# Designing an antibody Fv against a Trm112 family protein

The target is a Trm112 family protein from a Gammaproteobacteria bacterium: MDKKLLSILCCPVTHKGLSLARSSVLSSVNTAIEAGELLNRDGAVVTEKLKEALVTDDGKTLYPINDGIPVLLEGEACALDQLR

The starting heavy and light chains, each numbered sequentially, are: VH: QVQLVQSGAEVKKPGSSVKVSCKASGGTSGMFVVGWVRQAPGQGLEWVGSVIPVYGTPNYARKFQGRVTITADKSSNIAYMELTSLRFEDTAVYYCARGLINMRYLGEGGYNYLFYVWGQGTTVTVSS VL: QSALTQPPSASGSPGQSVTISCTGTYNDVGKYNFVSWYQQHAGKVPKLMIFEVSERLSGVPDRFSGSKSGNTASLTVSGLQAEDEADYYCSSGDSSLNEQVFGGGTKLTVL

Predicted starting complex, target first:
């Protein structure tokens, strides 16, 4: 999927805009994933490192991208206040 | 990248039905649209309908309402379009396409689909 | 019949500019920036070129540009090249019908 198309997507809960997670955010998220410390909003431990993800414009919520497909499901979202 | 592979050509009699399949390579759950667009010989593109597989609710052009059923099987990455009560004017190439819905205006009823990957098309010929 | 009106044909010589119009109503063109443009070469499947009126997908040459004024969207192809010979379709969501609509298509010929 062309990344320019992300501009028409939004958070399904808050309707805030989305952008690609910067490399620093991905690194922090992946460190937490490796430590077994990242929970999604369904309460499941995230076990696979992310190559790409979306972040809400307020910087608070992350949605994974799997194989180039945005996963815009509330239960799969991760609150970024979990990061150190 | 995603590739869409459709079922083979069909020759049908008036009054019968056709069911066209569209299988996506790769991908799993997520927010994407499967659209069906047809093109009669020598004519332009015509939207038939769309479905978002994770929500399951299709949207159909009024012209086809009552004759078309669009479904998606989440577990197999296959979508289907079934068109019933076939007429001679239903002769066309039927494309499936993967796309996105513009989410920013859904709350006020603003629907807009963008189709960024297309299947090879399925020729349906309605002939006596 | 199509809900969006396009000229059936357009032509230009290599290096010239050609503009293709797409006229609709407030509910499909004017209200939102929903118009997209698809290119279809003879015997090929359609390809999305421009979305949100003016946004080019990656890999689309910048000689393709889109704009809108009122209820009319336009696709301009500048620096016309032989490979631009194709059919071009505008498309948009109709907010009154909750349907996706296509224009009737424009056959662009490079002379």
């Amino acid at each position: 999927m062309d990344k320019k198309l992300l501009s028409i997507l939004c958070c399904p809960v808050t309707h805030k805009g989305l952008s690609l997670a910067r490399s620093s955010v991905l690194s922090s998220v992946n460190t937490a994933i490796e430590a077994g410390e990242l929970l999604n909003r369904d309460g499941a431990v995230v076990t696979e490192k992310l190559k790409e993800a979306l972040v809400t414009d307020d910087g608070k919520t992350l949605y994974p991208i799997n194989d180039g497909i945005p996963v815009l499901l509330e239960g799969e979202a991760c609150a970024l206040d979990q990061l150190r | 990248q995603v590739q869409l592979v459709q079922s083979g050509a069909e020759v049908k009699k008036p009054g019968s039905s056709v069911k066209v399949s569209c299988k996506a390579s790769g991908g799993t759950s997520g927010m994407f649209v499967v659209g069906w667009v047809r093109q009669a010989p020598g004519q332009g593109l015509e939207w038939v309908g769309s479905v978002i597989p994770v929500y399951g609710t299709p949207n159909y052009a009024r012209k086809f309402q009552g004759r078309v059923t669009i479904t998606a099987d989440k577990s197999s990455n296959i979508a289907y379009m079934e068109l019933t009560s076939l007429r001679f004017e239903d002769t066309a190439v039927y494309y499936c396409a993967r796309g996105l819905i513009n989410m920013r205006y859904l709350g006020e009823g603003g629907y807009n689909y963008l189709f960024y990957v297309w299947g090879q098309g399925t020729t349906v010929t309605v002939s006596s | 019949q199509s809900a969006l009106t396009q000229p059936p044909s357009a032509s230009g010589s290599p290096g010239q500019s050609v503009t293709i119009s797409c006229t609709g109503t407030y509910n499909d063109v004017g209200k939102y920036n929903f118009v997209s443009w698809y290119q279809q070469h003879a015997g090929k499947v359609p390809k999305l070129m421009i979305f949100e009126v003016s946004e080019r997908l990656s890999g689309v040459p910048d000689r393709f540009s889109g704009s809108k004024s009122g209820n009319t969207a336009s696709l301009t192809v500048s620096g016309l090249q032989a490979e631009d010979e194709a059919d071009y379709y505008c498309s948009s969501g109709d907010s009154s019908l909750n349907e996706q609509v296509f224009g009737g298509g424009t056959k662009l010929t490079v002379l």

All structures and binding effects here are computed, not measured in a laboratory.

## Design 1: heavy p.Thr28Val and p.Tyr116Phe, light p.Phe51Asp

The short version for these mutations: worse predicted binding than the starting design. In the current lead, light Phe51, a framework residue, rests against target Lys4, Leu5 and Ile8. Heavy Tyr116 in CDR-H3 meets target Met1 and Leu5, while heavy Thr28 in CDR-H1 grazes target Ile69. The variant cannot be placed reliably, so its contacts are unknown. Putting charged aspartate against a largely greasy helix is a plausible cause.

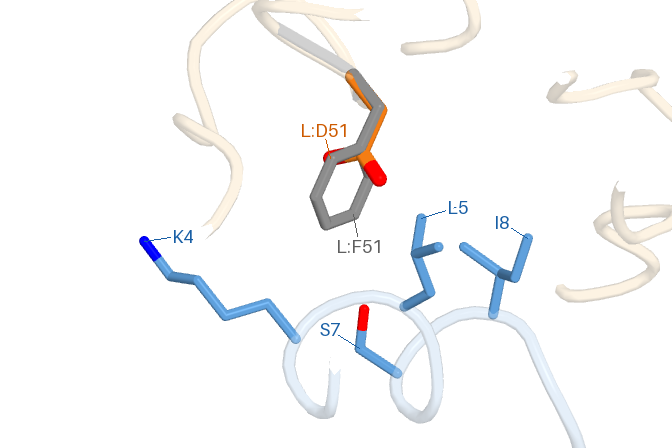
Light p.Phe51Asp overlaid on the earlier pose near target Lys4, Leu5 and Ile8, with the old side chain gray, the new one orange and target residues blue. Throughout, dashed lines are the polar contacts of just the one model drawn; a bond that most other predictions lack is treated as absent in the text.

## Design 2: heavy p.Leu114Asn, light p.Phe51Gly and p.Leu57Trp

These mutations alter both chains, and the predicted grip loosens greatly. Heavy Leu114 and light Phe51 both cover target Ile8, and light Leu57 in CDR-L2 lies against target Asp2. No dependable pose emerges. Asparagine and glycine probably strip hydrophobic cover from Ile8, while tryptophan may crowd Asp2.

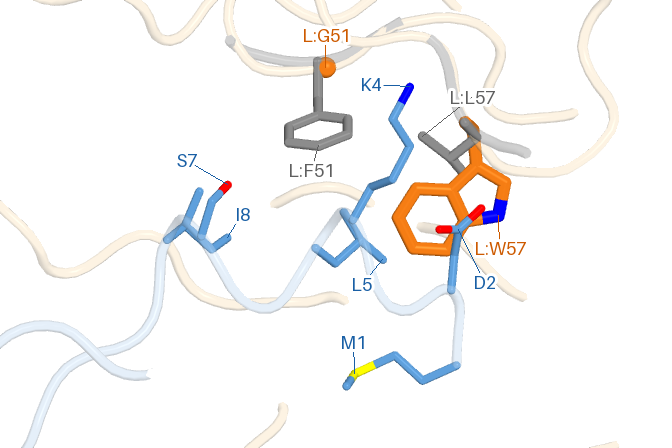
Light p.Phe51Gly and p.Leu57Trp overlaid on the earlier pose near target Asp2, Lys4, Leu5 and Ile8.

## Design 3: heavy p.Gly27Arg and p.Arg104Glu, light p.Ser58Tyr

This variant is predicted to bind much less strongly. In the lead, heavy Arg104 hydrogen-bonds to the target Ser7 backbone and leans on Ile8. Light Ser58 hydrogen-bonds with target Asp2, and heavy Gly27 has no stable contact. The new arrangement is uncertain, but glutamate lacks arginine's hydrogen-bond donors, and tyrosine holds its hydroxyl much farther out than serine. Both polar anchors may suffer.

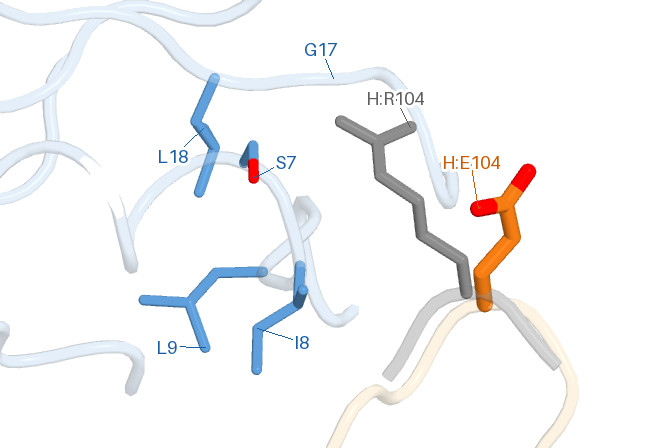
Heavy p.Arg104Glu overlaid on the earlier pose near target Ser7, Ile8 and Leu9.

## Design 4: heavy p.Gly27Asn and p.Arg104Val, light p.Arg56Glu

Together these mutations are expected to impair binding, and they leave the pose unresolved. Valine at heavy 104 stays hydrophobic, but its side chain cannot hydrogen-bond to target Ser7. Light Arg56 forms a backbone hydrogen bond with target Lys4. Glutamate could keep that bond in principle, though it reverses the charge near target Asp2.

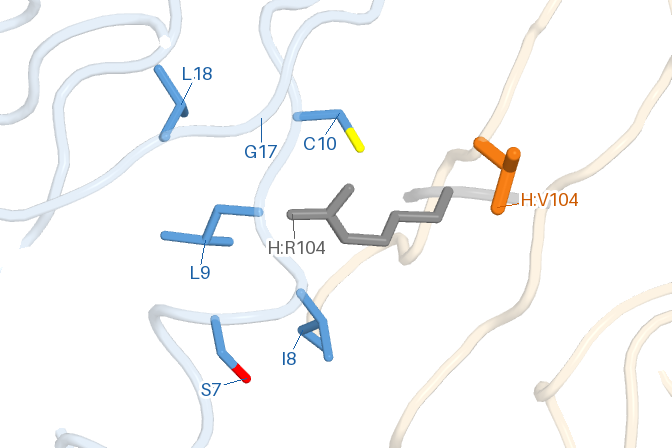
Heavy p.Arg104Val near target Ser7, Ile8 and Leu9.

## Design 5: heavy p.Ser29Tyr, p.Tyr55Arg and p.Gly107Pro

The short version for this trio: better predicted binding. Heavy Ser29 in CDR-H1 only brushes target Ile69, Val71 and Leu73. Tyrosine there settles against Val71, Leu73 and Glu76 and hydrogen-bonds to Glu76, pairing a ring suited to the hydrophobic patch with a hydroxyl suited to the acid. Heavy Met31 gains a backbone hydrogen bond with target Val71, while heavy Arg104 loses its bond to target Ser7.

Heavy positions 55 and 107 make no consistent contact before or after. Tyr29 is therefore the likeliest contributor, although it is not tested alone. This design becomes the current lead.

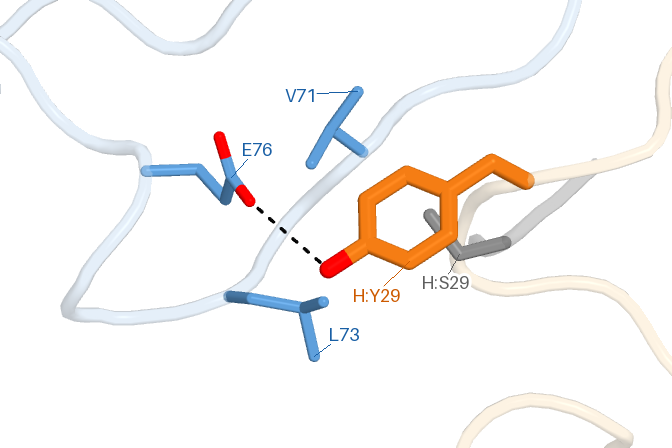
Heavy p.Ser29Tyr near target Val71, Leu73 and Glu76.

## Design 6: heavy p.Tyr116Asn, light p.Phe51Asp

With these two substitutions, the modelled grip becomes far looser. Both original rings lie against target Leu5, with heavy Tyr116 also reaching Met1 and light Phe51 reaching Lys4 and Ile8. The variant has no trustworthy placement. Small polar side chains likely cover this hydrophobic surface poorly and are costly to take out of water.

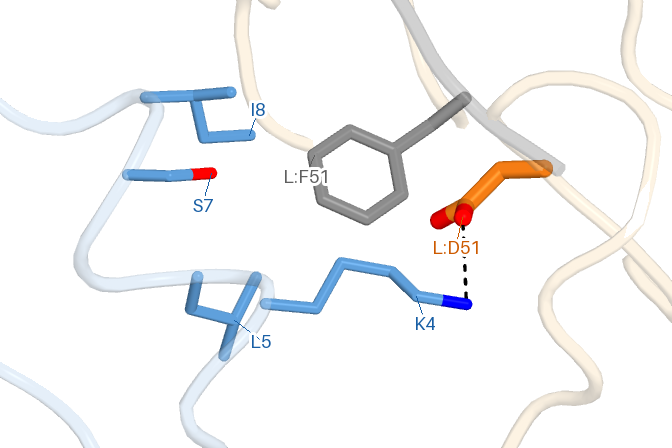
Light p.Phe51Asp near target Lys4, Leu5 and Ile8.

## Design 7: heavy p.Leu100Tyr, light p.Phe51Glu

This variant is expected to bind far less strongly, and its position on the target is unclear. Heavy Leu100 in CDR-H3 nestles among target Met1, Leu5, Ile8 and Leu9, where tyrosine may be too bulky. Glutamate at light 51 might seem a partner for target Lys4, but it sacrifices the ring that covers Leu5 and Ile8.

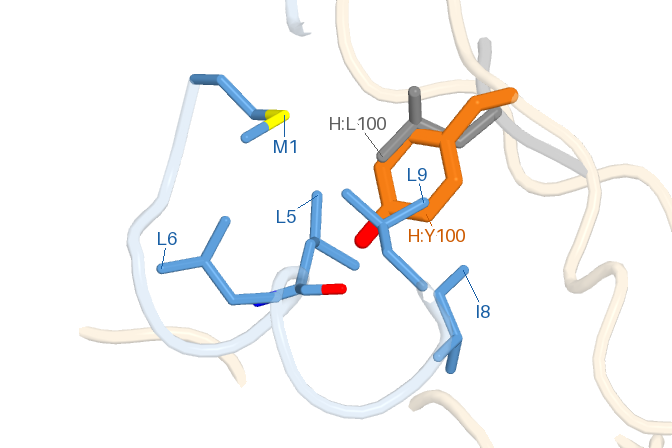
Heavy p.Leu100Tyr overlaid on the earlier pose near target Met1, Leu5, Ile8 and Leu9.

## Design 8: heavy p.Tyr29Asp, p.Gly30Phe and p.Met103Gln

These mutations are predicted to impair binding severely. No firm pose is available, so we reason from the lead. Aspartate removes the heavy Tyr29 ring and could repel target Glu76. Phenylalanine adds bulk where heavy Gly30 skims target Ile69, Pro70 and Val71. Heavy Met103 shares a backbone hydrogen bond with target Ile8 and touches Leu9, Cys10 and Pro12, nonpolar neighbours that probably suit glutamine less.

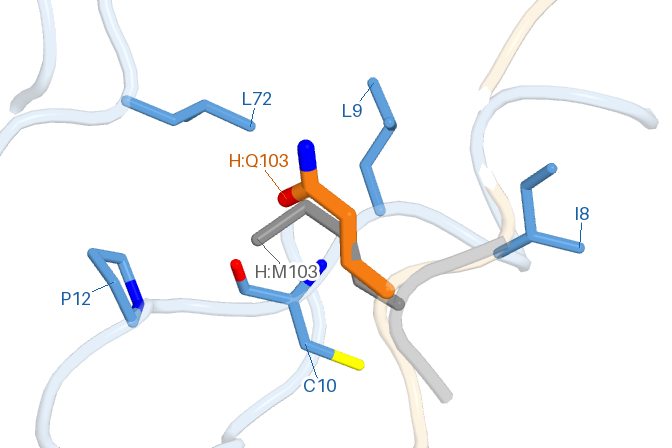
Heavy p.Met103Gln near target Ile8, Leu9, Cys10 and Pro12.

## Design 9: heavy p.Gly30Phe and p.Asn102Gly, light p.Val29Ile

The short version for this set: much worse computed binding. Light Val29 in CDR-L1 makes no lasting contact, whereas heavy Asn102 sits against target Ile8. The complex is not modelled with confidence. Glycine at heavy 102 removes a contacting side chain and may make CDR-H3 floppier, while phenylalanine may not fit at heavy 30.

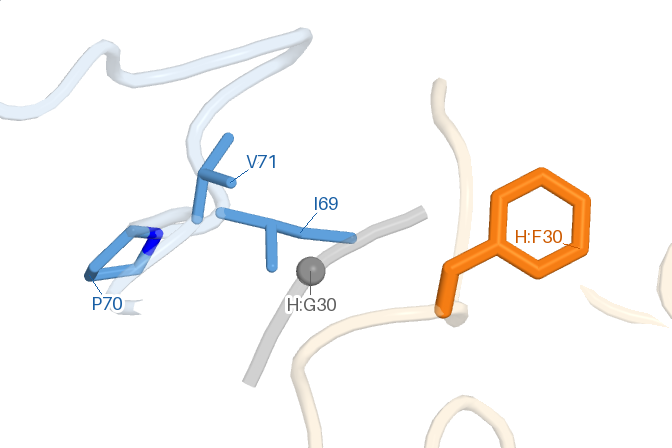
Heavy p.Gly30Phe overlaid on the earlier pose near target Ile69, Pro70 and Val71.

## Design 10: heavy p.Thr28Asn and p.Leu114Ile, light p.Leu57Gly

The binder takes these three changes, and its predicted hold weakens sharply, with no settled pose. Isoleucine keeps heavy 114 hydrophobic but branches differently beside target Ile8. Glycine removes the light Leu57 side chain next to target Asp2, and heavy Thr28 has only a marginal contact to lose. These contacts do not single out a cause.

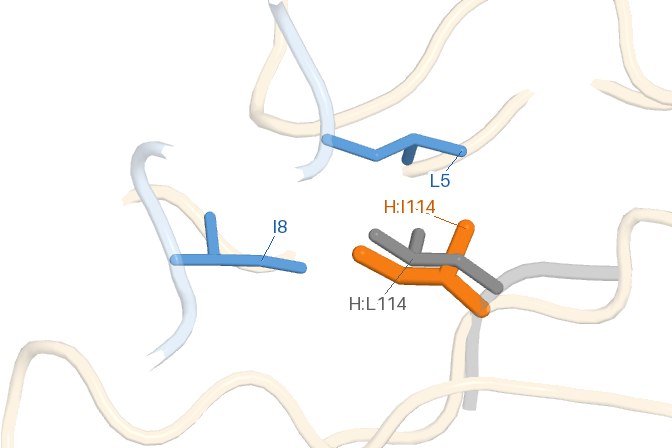
Heavy p.Leu114Ile near target Leu5 and Ile8.

## Design 11: heavy p.Gly27Asn, p.Phe32Tyr and p.Leu100Val

This variant is predicted to bind more strongly. Heavy Tyr32 keeps phenylalanine's contact with target Ile69. Heavy Gly27 grazes target Asp67 and Ile69, and asparagine grazes only Asp67. Heavy Val100 retains target Met1 but gives up leucine's contacts with Leu5, Ile8 and Leu9.

The mutated residues' own contacts thus do not explain the gain. Elsewhere, heavy Thr28 now rests on target Ile69 and heavy Arg104 recovers its bond to target Ser7, suggesting that the loops seat differently. Asn27 also appears in Design 4, so its own effect is unclear. All three mutations carry forward into the new lead.

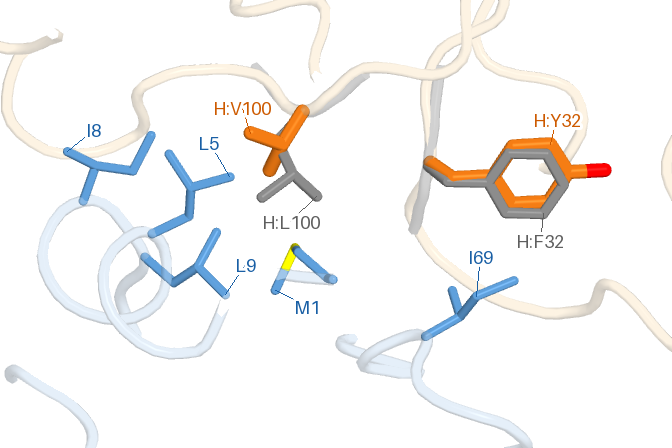
Heavy p.Leu100Val and p.Phe32Tyr near target Met1, Leu5, Ile8, Leu9 and Ile69.

## Design 12: heavy p.Arg104His and p.Leu106Ile, light p.Arg56Tyr

This combination is expected to weaken binding greatly, and no convincing pose is found. Histidine can donate hydrogen bonds, but it may be too short to reach target Ser7 as heavy Arg104 does. Light Arg56, which bonds with target Lys4, is replaced too, as in Design 4. Heavy Leu106 only brushes target His15.

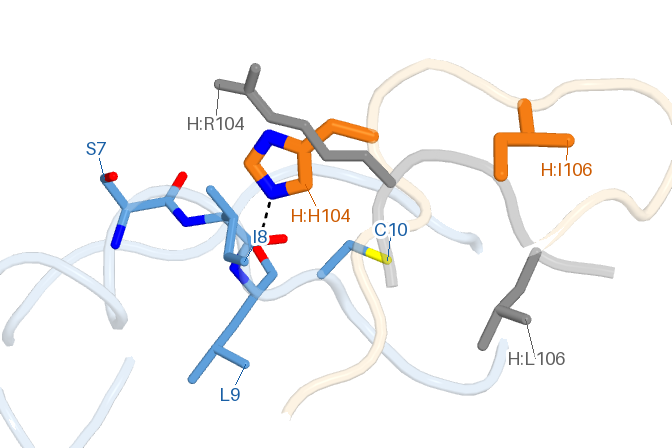
Heavy p.Arg104His and p.Leu106Ile with target Ser7, Ile8, Leu9 and Cys10.

## Design 13: heavy p.Tyr29Phe and p.Leu106Glu

The short version for this pair: far worse predicted binding. Phenylalanine keeps the ring at heavy 29 but lacks the hydroxyl for target Glu76. That suggests the hydrogen bond matters. However, the pose is unreliable, and the new charge at heavy 106, near target His15, could also be responsible.

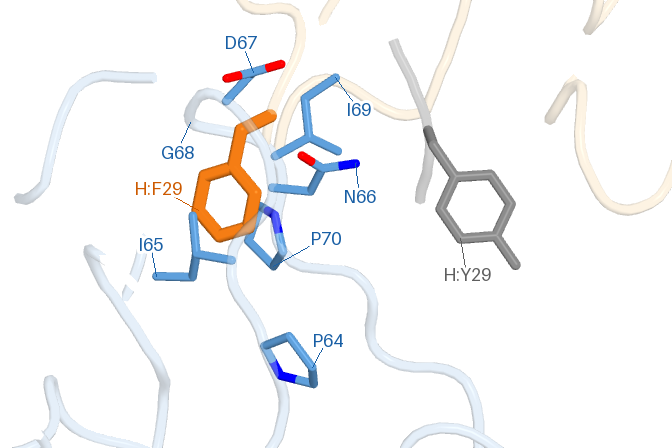
Heavy p.Tyr29Phe overlaid on the earlier pose, with target Pro64 through Pro70.

## Design 14: heavy p.Ile101Ala and p.Tyr116Phe, light p.Ser95Thr

After these mutations, the computed grip is much looser and the placement doubtful. Heavy Ile101 lightly touches target Ile8 and Leu9, while light Ser95 in CDR-L3 has no regular contact. Phenylalanine at heavy 116 could still cover target Met1 and Leu5, so the contacts explain little. The lost isoleucine bulk or tyrosine hydroxyl may help shape CDR-H3.

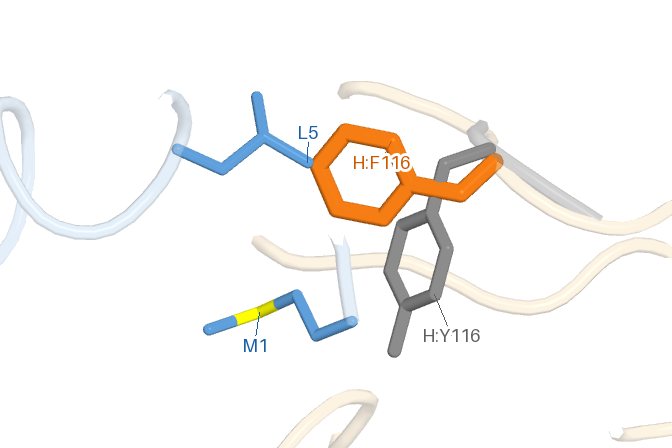
Heavy p.Tyr116Phe overlaid on the earlier pose near target Met1 and Leu5.

## Design 15: heavy p.Thr28Ser and p.Tyr113Glu

This variant is expected to bind more strongly. Heavy Thr28 rests on target Ile69, which the smaller serine only grazes, and heavy 113 has no stable contact as either residue. The benefit may be indirect: heavy Val100 now reaches target Leu5 and heavy Pro107 meets target His15, although heavy Leu114 leaves target Ile8. Both mutations are kept.

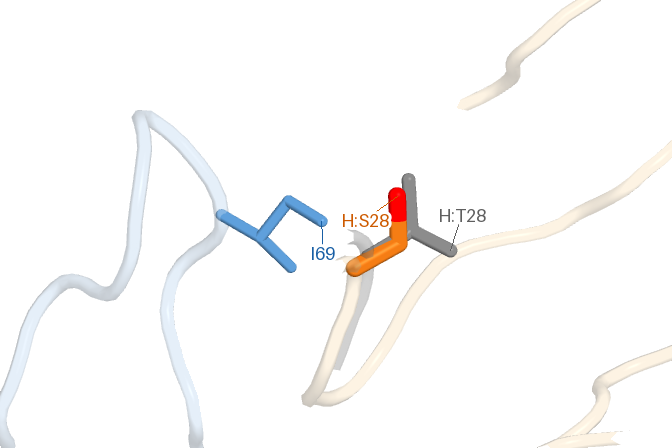
Heavy p.Thr28Ser near target Ile69.

## The final design

Design 15 is the best overall, combining the heavy-chain mutations of Designs 5, 11 and 15 with the original light chain. It has a confidently modelled interface and far better predicted binding than the start.

Its sequences are: VH: QVQLVQSGAEVKKPGSSVKVSCKASGNSYGMYVVGWVRQAPGQGLEWVGSVIPVRGTPNYARKFQGRVTITADKSSNIAYMELTSLRFEDTAVYYCARGVINMRYLPEGGYNELFYVWGQGTTVTVSS VL: QSALTQPPSASGSPGQSVTISCTGTYNDVGKYNFVSWYQQHAGKVPKLMIFEVSERLSGVPDRFSGSKSGNTASLTVSGLQAEDEADYYCSSGDSSLNEQVFGGGTKLTVL

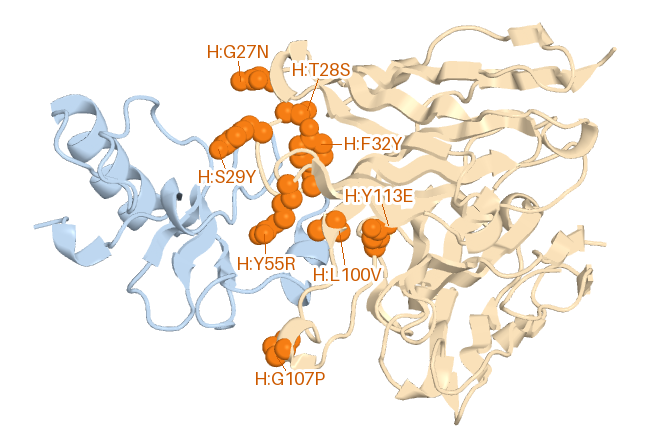
The whole final complex, with the target pale blue, the binder pale orange and side chains that differ from the start as orange spheres.

## What this target wants from a binder

Around target Met1, Leu5, Ile8 and Leu9, the predictions favor hydrophobic cover: aromatic rings at light 51 and heavy 116, a modest aliphatic residue at heavy 100, and methionine at heavy 103. Heavy Asn102 and light Glu52 also border Ile8. Polar anchors come from heavy Arg104 at target Ser7, light Arg56 at target Lys4, and light Ser58 at target Asp2, beside light Leu57.

Along target Ile69 to Glu76, they favor tyrosine at heavy 29, an aromatic ring at heavy 32, and backbone pairing of heavy Met31 with target Pro70 and Val71.

They disfavor acids or glycine at light 51, large rings at heavy 30 or 100, and replacing heavy Tyr29, Arg104 or Tyr116. Every design changes several residues, so these preferences remain inferences from combinations.